The binder covers a mostly greasy surface of the target, FliW, a flagellar assembly factor from Bacilli, with polar loops and a few charged residues around its edge. Every structure and outcome here is a model's prediction; none has been tested at the bench.

Target sequence: MLVKTKYFDEMEIDERKIITFGSGLPGFLEERQFIVLDIPGNNLLQILQSIHTPSLAFFVTNPHYFYDDYEFSLDEHIVESLEIIDEKDVVILSIMTMKEPFHLSTINLQAPLIINSNKKYGKQFILNDEKYSMKATISFPTTEKRGE

Starting binder sequence: MEFDLQDLFEGKDGRRKLTEDQFRLLLIILALKVMLIARKEGRPLSDRVWDFLERILERGEPYYIDRDGRRVYVDLDDIIDNAESFAETILSRL

The two are predicted to dock like this:
């Protein structure tokens, strides 16, 4: 199908790759269908693009690129909500917010996007672990500070 | 994604006109690559590199000013295909 995108104009996409966020995303509860767009030659950053709203796209990343000790358990409610059968099907992405000045840009470690790549269901979950910040820095400090 | 993005980022003359969103995206990719290289080498980013990245991102202009005061246009093919090498060039020139 043809999709108008924020950064790559009109693209032909495979409908089987569309991810359904059944509860939408915070602030965008009516936006339920998204696709993850790769950037050729770059694995640090991907685009979570709305299928229906060309101007609605989020910067997302594998959080381990910035916080390599990032981990959490998948509680039963997450597994049931996303119908996860096999852990190999779980994809975790963190939304990044680009700010001015750029060094103030943040990554949301407290509320990752959890995706069942087999069923193509996704949801943003708030973790119970207080050590992860919604506004973790993307700069690489010399001392490890987990969000406050 | 299985779709082909080459037509968007590869111009016939190598100096494609980008939308403001596309140019901003490329500059964000460059900034992230610069930060990753600096971390990998254990060095902080200079104020000149930060000022350059912020000025370009804020103004959306397709060039930077090097240490000799010369205007250097951003080559989209370098960013798309060789972002790490282009980021190293920025670090060395600023």
């Amino acid at each position: 199908m043809l999709v108008k995108t924020k950064y790559f104009d009109e693209m032909e996409i495979d409908e089987r790759k569309i991810i359904t966020f059944g509860s939408g995303l915070p602030g965008f509860l009516e936006e339920r269908q998204f696709i993850v767009l790769d950037i050729p030659g770059n694995n640090l950053l991907q685009i979570l693009q709305s299928i229906h709203t060309p101007s609605l796209a989020f910067f997302v990343t594998n959080p381990h690129y910035f916080y390599d000790d990032y981990e959490f358990s998948l509680d039963e409610h997450i597994v049931e909500s996303l119908e996860i059968i096999d852990e190999k099907d779980v994809v975790i992405l963190s939304i990044m917010t680009m700010k001015e000045p750029f060094h103030l840009s943040t990554i949301n470690l407290q509320a990752p996007l959890i995706i069942n790549s087999n069923k193509k269901y996704g949801k943003q979950f708030i973790l119970n672990d207080e050590k992860y910040s919604m506004k973790a820095t993307i700069s690489f400090p010399t001392t490890e500070k987990r969000g406050e | 994604m299985e779709f082909d993005l080459q037509d968007l980022f590869e111009g016939k003359d190598g100096r494609r006109k980008l939308t403001e969103d596309q140019f901003r995206l490329l500059l964000i990719i460059l900034a992230l690559k610069v930060m990753l290289i600096a971390r990998k080498e254990g060095r902080p980013l200079s104020d000149r590199v930060w000022d350059f990245l912020e000025r370009i991102l804020e103004r959306g202009e397709p060039y930077y000013i090097d240490r000799d005061g010369r205007r250097v246009y951003v080559d989209l093919d370098d960013i798309i295909d060789n972002a790490e090498s282009f980021a190293e060039t920025i670090l060395s020139r600023l």

The binder is a 94-residue helical minibinder, and its second helix does most of the work. Near that helix's start, D21, Q22 and L25 meet the target's K6, Y7 and F8. Further along, L32 and M35 lie in a greasy patch that includes the target's F66, F102 and I138, while L36 rests on L44. Helix 3 adds W50, E54 and L57 around the target's P101, F102 and H103. This design is the first parent.

The first round tests E58→G, in the loop after helix 3. In the parent, E58 packs against the target's E100. This replacement is predicted not to change binding noticeably. G58 hardly reaches E100, while the binder's E54 now packs on F102 and hydrogen-bonds to the backbone of F102 and H103. E58 sits beside a residue of like charge, so losing its side chain probably costs little. The parent stays.

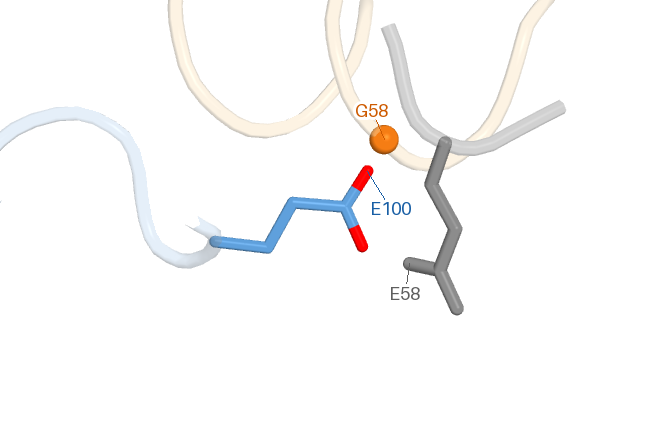
E58→G on the binder, with the target's E100. Dashes in these pictures mark polar contacts in a single prediction; some don't hold up in repeat predictions, and the text doesn't count them.

The next round combines F3→I/R24→F/L32→Y/R39→F. F3 has no steady contact and R24 only grazes the target's M98 and E100. L32 packs on L45, F66 and F102; R39 hydrogen-bonds to the backbone of Y65 and packs on F140. In summary, the four together are a predicted setback. The model gives no reliable placement for the variant, so its new contacts cannot be read. One plausible contributor is R39→F, since phenylalanine's side chain cannot form the hydrogen bond that arginine makes, but the round does not separate the four. The parent is kept.

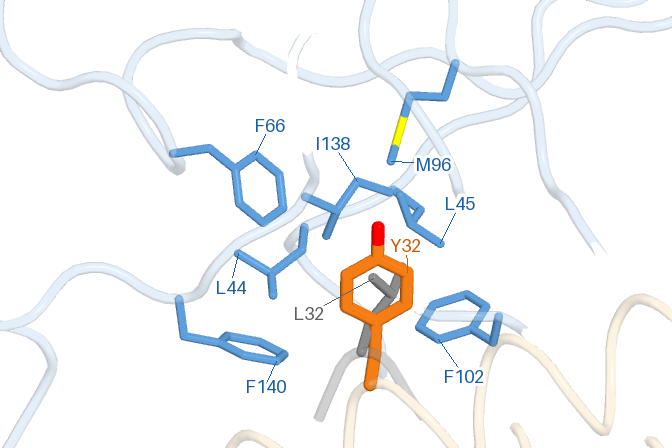
L32→Y on the binder, with the target's L44, L45, F66, M96, F102, I138 and F140.

D21→N follows, at the start of helix 2, where D21 packs on the target's K6 and Y7. Upon this replacement, the complex is predicted to form about as readily as before. N21 keeps Y7 but loses K6. Elsewhere, the binder's I29 gains N42 and W50 gains R146. Asparagine lacks the negative charge that suits a lysine neighbor, and the new contacts may make up for that. The parent does not change.

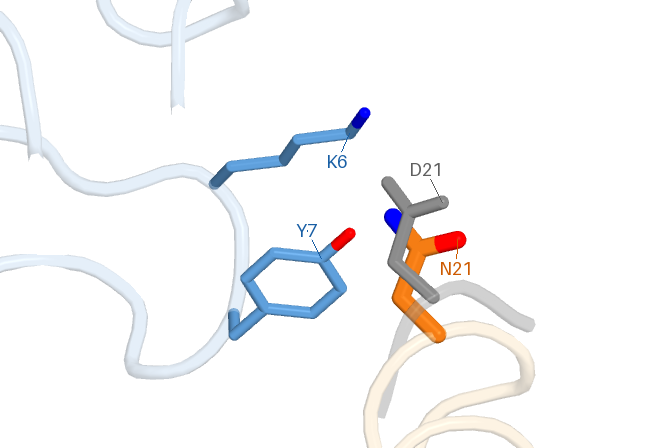
D21→N on the binder, with the target's K6 and Y7.

Another round joins F3→A/L8→V/R24→E/L57→I. In the parent, L8 packs on the target's F8 and L57 on F102, while F3 and R24 contribute little. For this variant, predicted affinity roughly matches that of the parent. V8 loses its hold on F8, probably because valine is shorter than leucine, whereas I57 still packs on F102. E24 only grazes Y7, and A3 has no steady contact. The binder's L36 picks up F66 and F140. The parent remains in place.

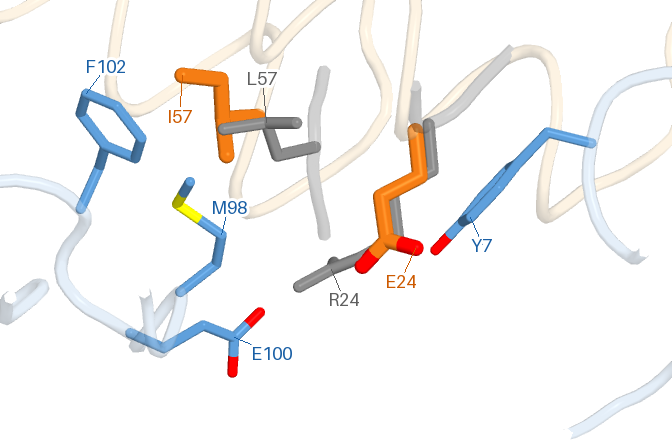
L57→I and R24→E on the binder, with the target's Y7, M98, E100 and F102.

Next comes L8→M/I29→L/L32→D/L36→F. The four old side chains are all greasy: L8 packs on the target's F8, I29 on I39, L32 on L45, F66 and F102, and L36 on L44. Due to these replacements, the interaction is predicted to be severely undermined. No dependable pose emerges, so no new contacts can be assigned. L32→D is a likely contributor, because it puts a negative charge where the parent meets greasy residues, though the other three cannot be cleared. The parent is retained.

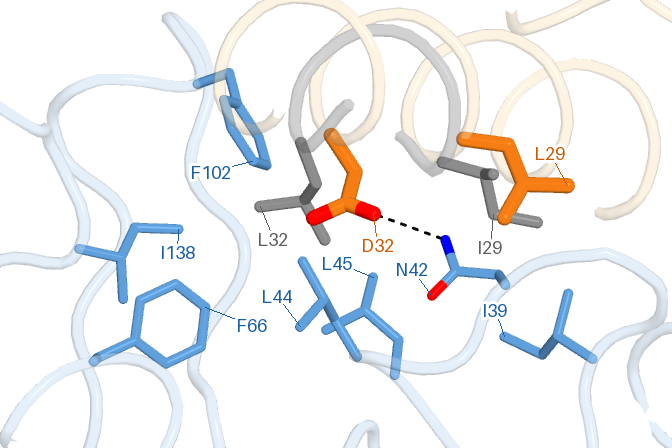
L32→D and I29→L on the binder, with the target's I39, N42, L44, L45, F66, F102 and I138.

The following round tries R24→P/R39→L/L57→I/E58→F. R24 grazes the target's M98 and E100, R39 holds the backbone of Y65 and packs on F140, L57 packs on F102, and E58 packs on E100. Together, these replacements are predicted to hurt binding badly. Again the model finds no trustworthy arrangement to inspect. Proline at position 24 may be part of the cause, since it tends to disrupt a helix, but the blame cannot be divided. The parent carries on unchanged.

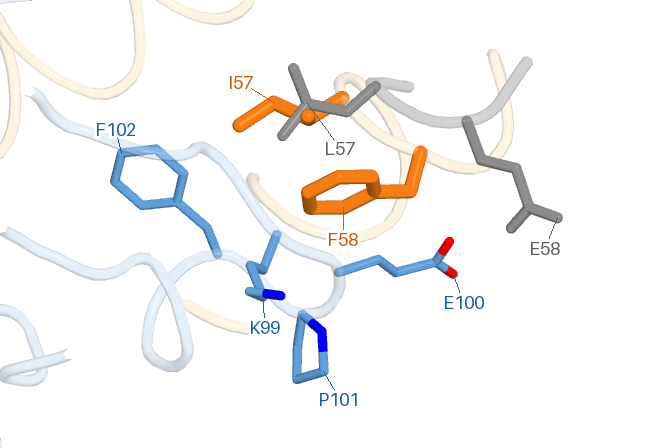
E58→F and L57→I on the binder, with the target's K99, E100, P101 and F102.

L36→Q is tested alone, in helix 2, where L36 packs on the target's L44. In summary, it is a predicted improvement. Q36 still packs on L44, and the binder's I29 gains a contact with N42. These small changes do not really explain the gain. The design carrying Q36 becomes the parent.

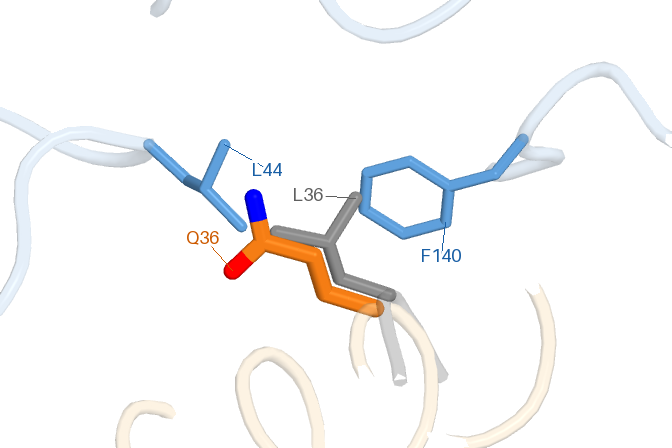
L36→Q on the binder, with the target's L44 and F140.

R39→H comes next, further along the same helix. In the current parent, R39 packs on the target's F140. Upon this replacement, the complex is expected to form as readily as before. H39 keeps F140 and hydrogen-bonds to the backbone of P141. The binder's M1 gains M11, while I29 loses N42. Histidine is both aromatic and polar, which may be why it can stand in for arginine here. The parent is unaltered.

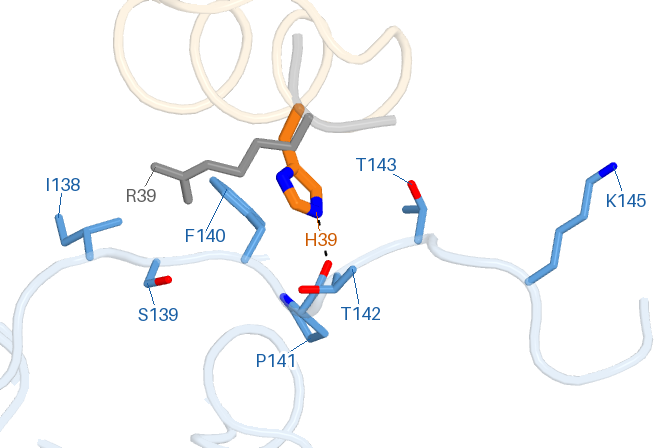
R39→H on the binder, with the target's I138, S139, F140, P141, T142, T143 and K145.

Then R16→E/D21→E/L25→F/L32→F are made together. R16 forms a salt bridge with the target's D9, and D21 packs on K6 and Y7. L25 packs on Y7 and F8, and L32 on L45, F66 and F102. The variant's predicted affinity is about level with the parent's. E21 forms a salt bridge with K6 but drops Y7. F25 adds I39, I47 and F59, and F32 adds L44, M96 and M98. E16 has no steady contact. That lost salt bridge, now one acid near another, may offset the wider greasy contact, but the round cannot show this. The parent is kept.

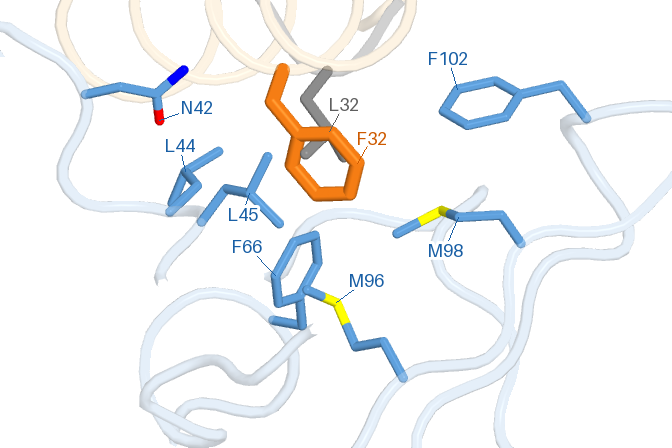
L32→F on the binder, with the target's N42, L44, L45, F66, M96, M98 and F102.

D21→Y/Q22→F/A31→V/L32→Y spans much of helix 2. D21 packs on the target's K6 and Y7; Q22 also packs on Y7 and hydrogen-bonds to its backbone. A31 packs on F102, and L32 on L45, F66 and F102. Due to these replacements, the interaction is predicted to be heavily undermined. The variant has no reliable modelled pose. All four new side chains are larger than the old ones, so crowding is a reasonable guess, with no way to single one out. The parent stands.

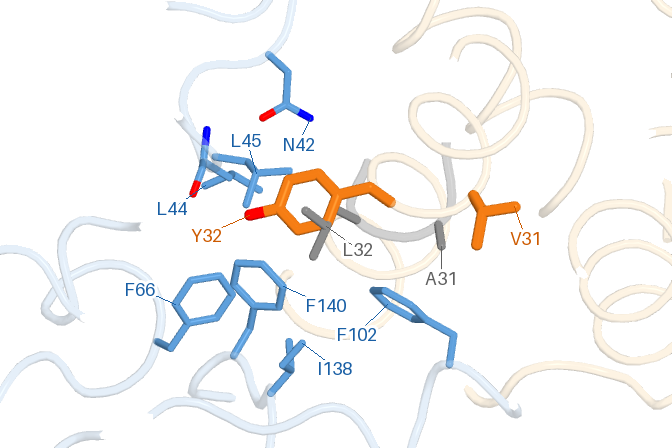
L32→Y and A31→V on the binder, laid onto the earlier design's pose, with the target's N42, L44, L45, F66, F102, I138 and F140.

K33→H changes a helix 2 residue that only brushes the target's G41. This replacement is predicted to help binding. H33 hydrogen-bonds to N42 and packs on L44. The binder's L25 gains I39, I29 gains L45 and L32 gains M98, while D21 loses K6 and M35 loses F140. Histidine's mix of polar and aromatic character plausibly suits a spot with both an asparagine and a leucine. H33 is carried forward in the new parent.

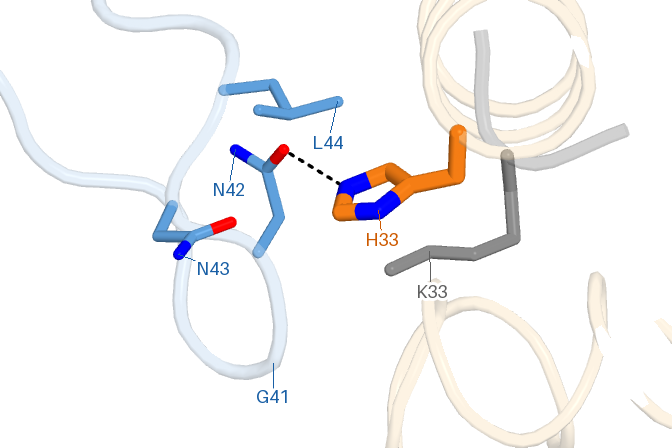
K33→H on the binder, with the target's G41, N42, N43 and L44.

F9→Y/D21→E/M35→I/E54→D are then combined. F9 packs on the target's F8, D21 on Y7, and M35 on F102 and S139; E54 only grazes R146. In summary, the set is a predicted improvement. I35 keeps F102 and S139 and adds I138, and E21 still packs on Y7. Y9 and D54 have no steady contact. The binder's L5 gains F8, L32 gains F66 and Q36 gains Y65, while D51 loses its salt bridge with R146. Isoleucine's greasy side chain fits these surroundings, but the benefit belongs to the set, not to any one member. All four join the parent.

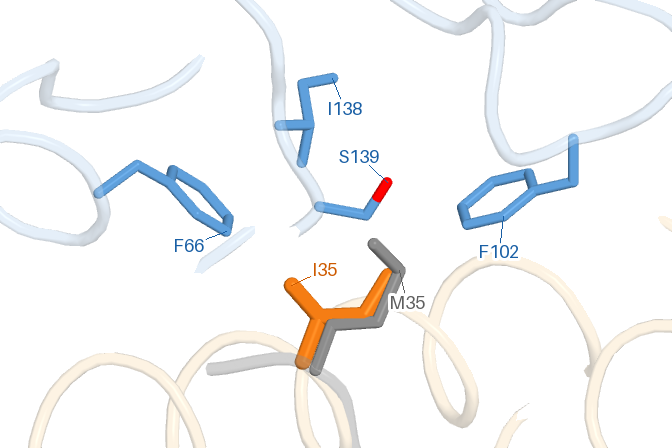
M35→I on the binder, with the target's F66, F102, I138 and S139.

I35→E now tests that position alone. I35 packs on the target's F102, I138 and S139. Upon this replacement, the complex is predicted to form far less readily. E35 does hydrogen-bond to S139 and to the backbone of F140, and it packs on both residues, but F102 and I138 are lost. The binder's L5 also loses F8. The new hydrogen bonds probably do not repay the cost of placing a charge in a greasy setting. The parent keeps I35.

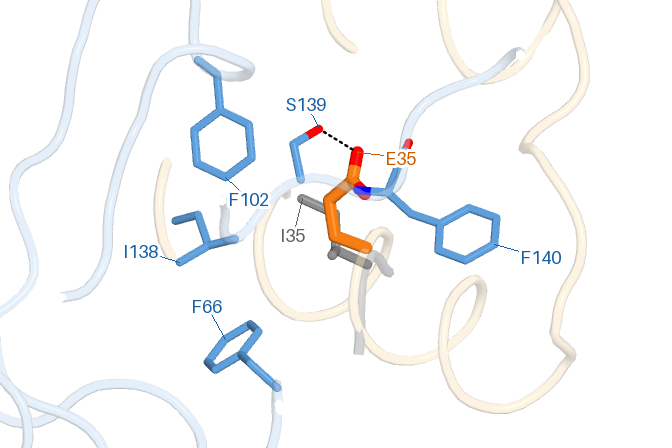
I35→E on the binder, with the target's F66, F102, I138, S139 and F140.

Q22→Y/I29→P/R39→V/I80→L follows. Q22 hydrogen-bonds to the backbone of the target's Y7, and I29 packs on I39, N42 and L45. R39 hydrogen-bonds to the backbone of F66, I138 and S139 and packs on F66, Y67 and F140. I80, in helix 4, grazes P40 and G41. The variant's predicted affinity falls far below the parent's. Y22 moves to F8, P29 keeps its contacts, L80 still only grazes, and V39 packs on F140 and P141. The binder's H33 also loses its hydrogen bond to N42. Valine's side chain cannot form hydrogen bonds, so R39→V is a likely contributor, though not an isolated one. The parent holds.

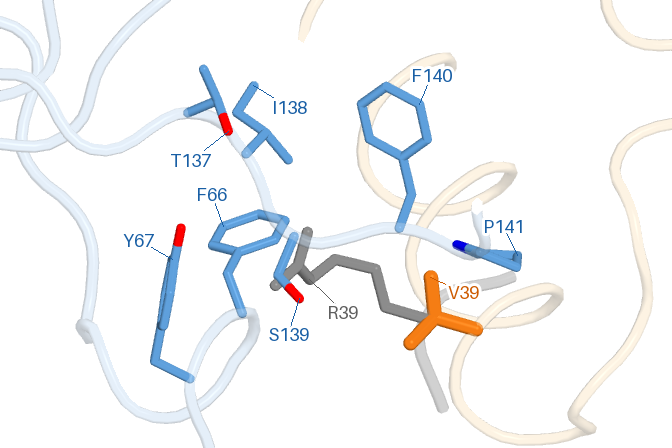
R39→V on the binder, with the target's F66, Y67, T137, I138, S139, F140 and P141.

L32→F is made on its own, where L32 packs on the target's L45, F66, M96, M98 and F102. Due to this replacement, the interaction is predicted to be reinforced. F32 keeps all five contacts and adds L44 and I138, and its backbone hydrogen-bonds to N42. The pose shifts: the binder's M1 reaches I35, V36 and D38, while L5 loses F8, L25 loses I39 and I29 loses N42. A larger aromatic side chain probably fills more of this greasy patch. F32 enters the parent.

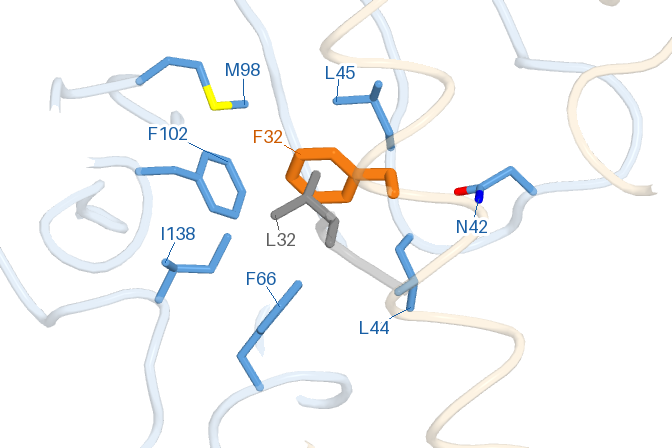
L32→F on the binder, with the target's N42, L44, L45, F66, M98, F102 and I138.

This last parent is the best design overall, and it is predicted to be far better than the start. It carries F9→Y, D21→E, L32→F, K33→H, M35→I, L36→Q and E54→D.

Final binder sequence: MEFDLQDLYEGKDGRRKLTEEQFRLLLIILAFHVIQIARKEGRPLSDRVWDFLDRILERGEPYYIDRDGRRVYVDLDDIIDNAESFAETILSRL

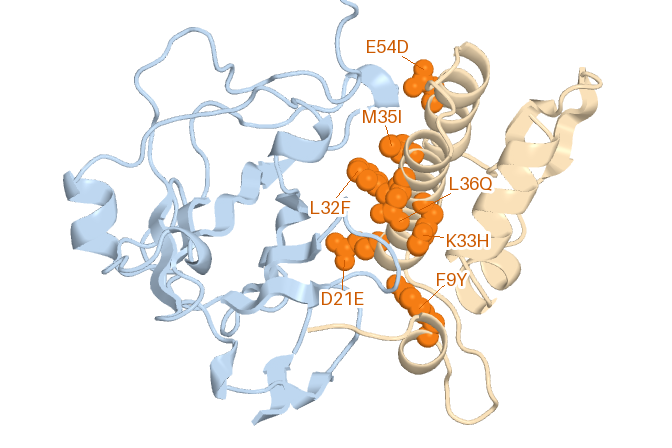
The whole final complex, with the target in pale blue, the binder in pale orange, and the side chains that differ from the start as orange spheres.

For this target, the predictions favor a second helix that is greasy at its center and polar where it meets the loops. Position 32 faces the target's L45, F66 and F102 and favors phenylalanine; tyrosine and aspartate there appear only in losing sets. Position 35 wants a greasy side chain such as isoleucine, and a charge there is the clearest thing to avoid. Beside the target's N42 and L44, histidine at 33 and glutamine at 36 are each favored when tested alone.

Near the target's K6 and Y7, position 21 tolerates asparagine, and glutamate fits in the best design, while Q22 is worth keeping for its hydrogen bond to the backbone of Y7. Position 39 favors a side chain that can hydrogen-bond to the target's backbone: arginine and histidine serve about equally, while greasy replacements occur only in losing sets. Proline within helix 2 also looks risky, with the same caveat that it was never tried alone. On helix 3, L57 and D54 meet F102 and H103 in the final model, but D54's own share of the gain remains unknown.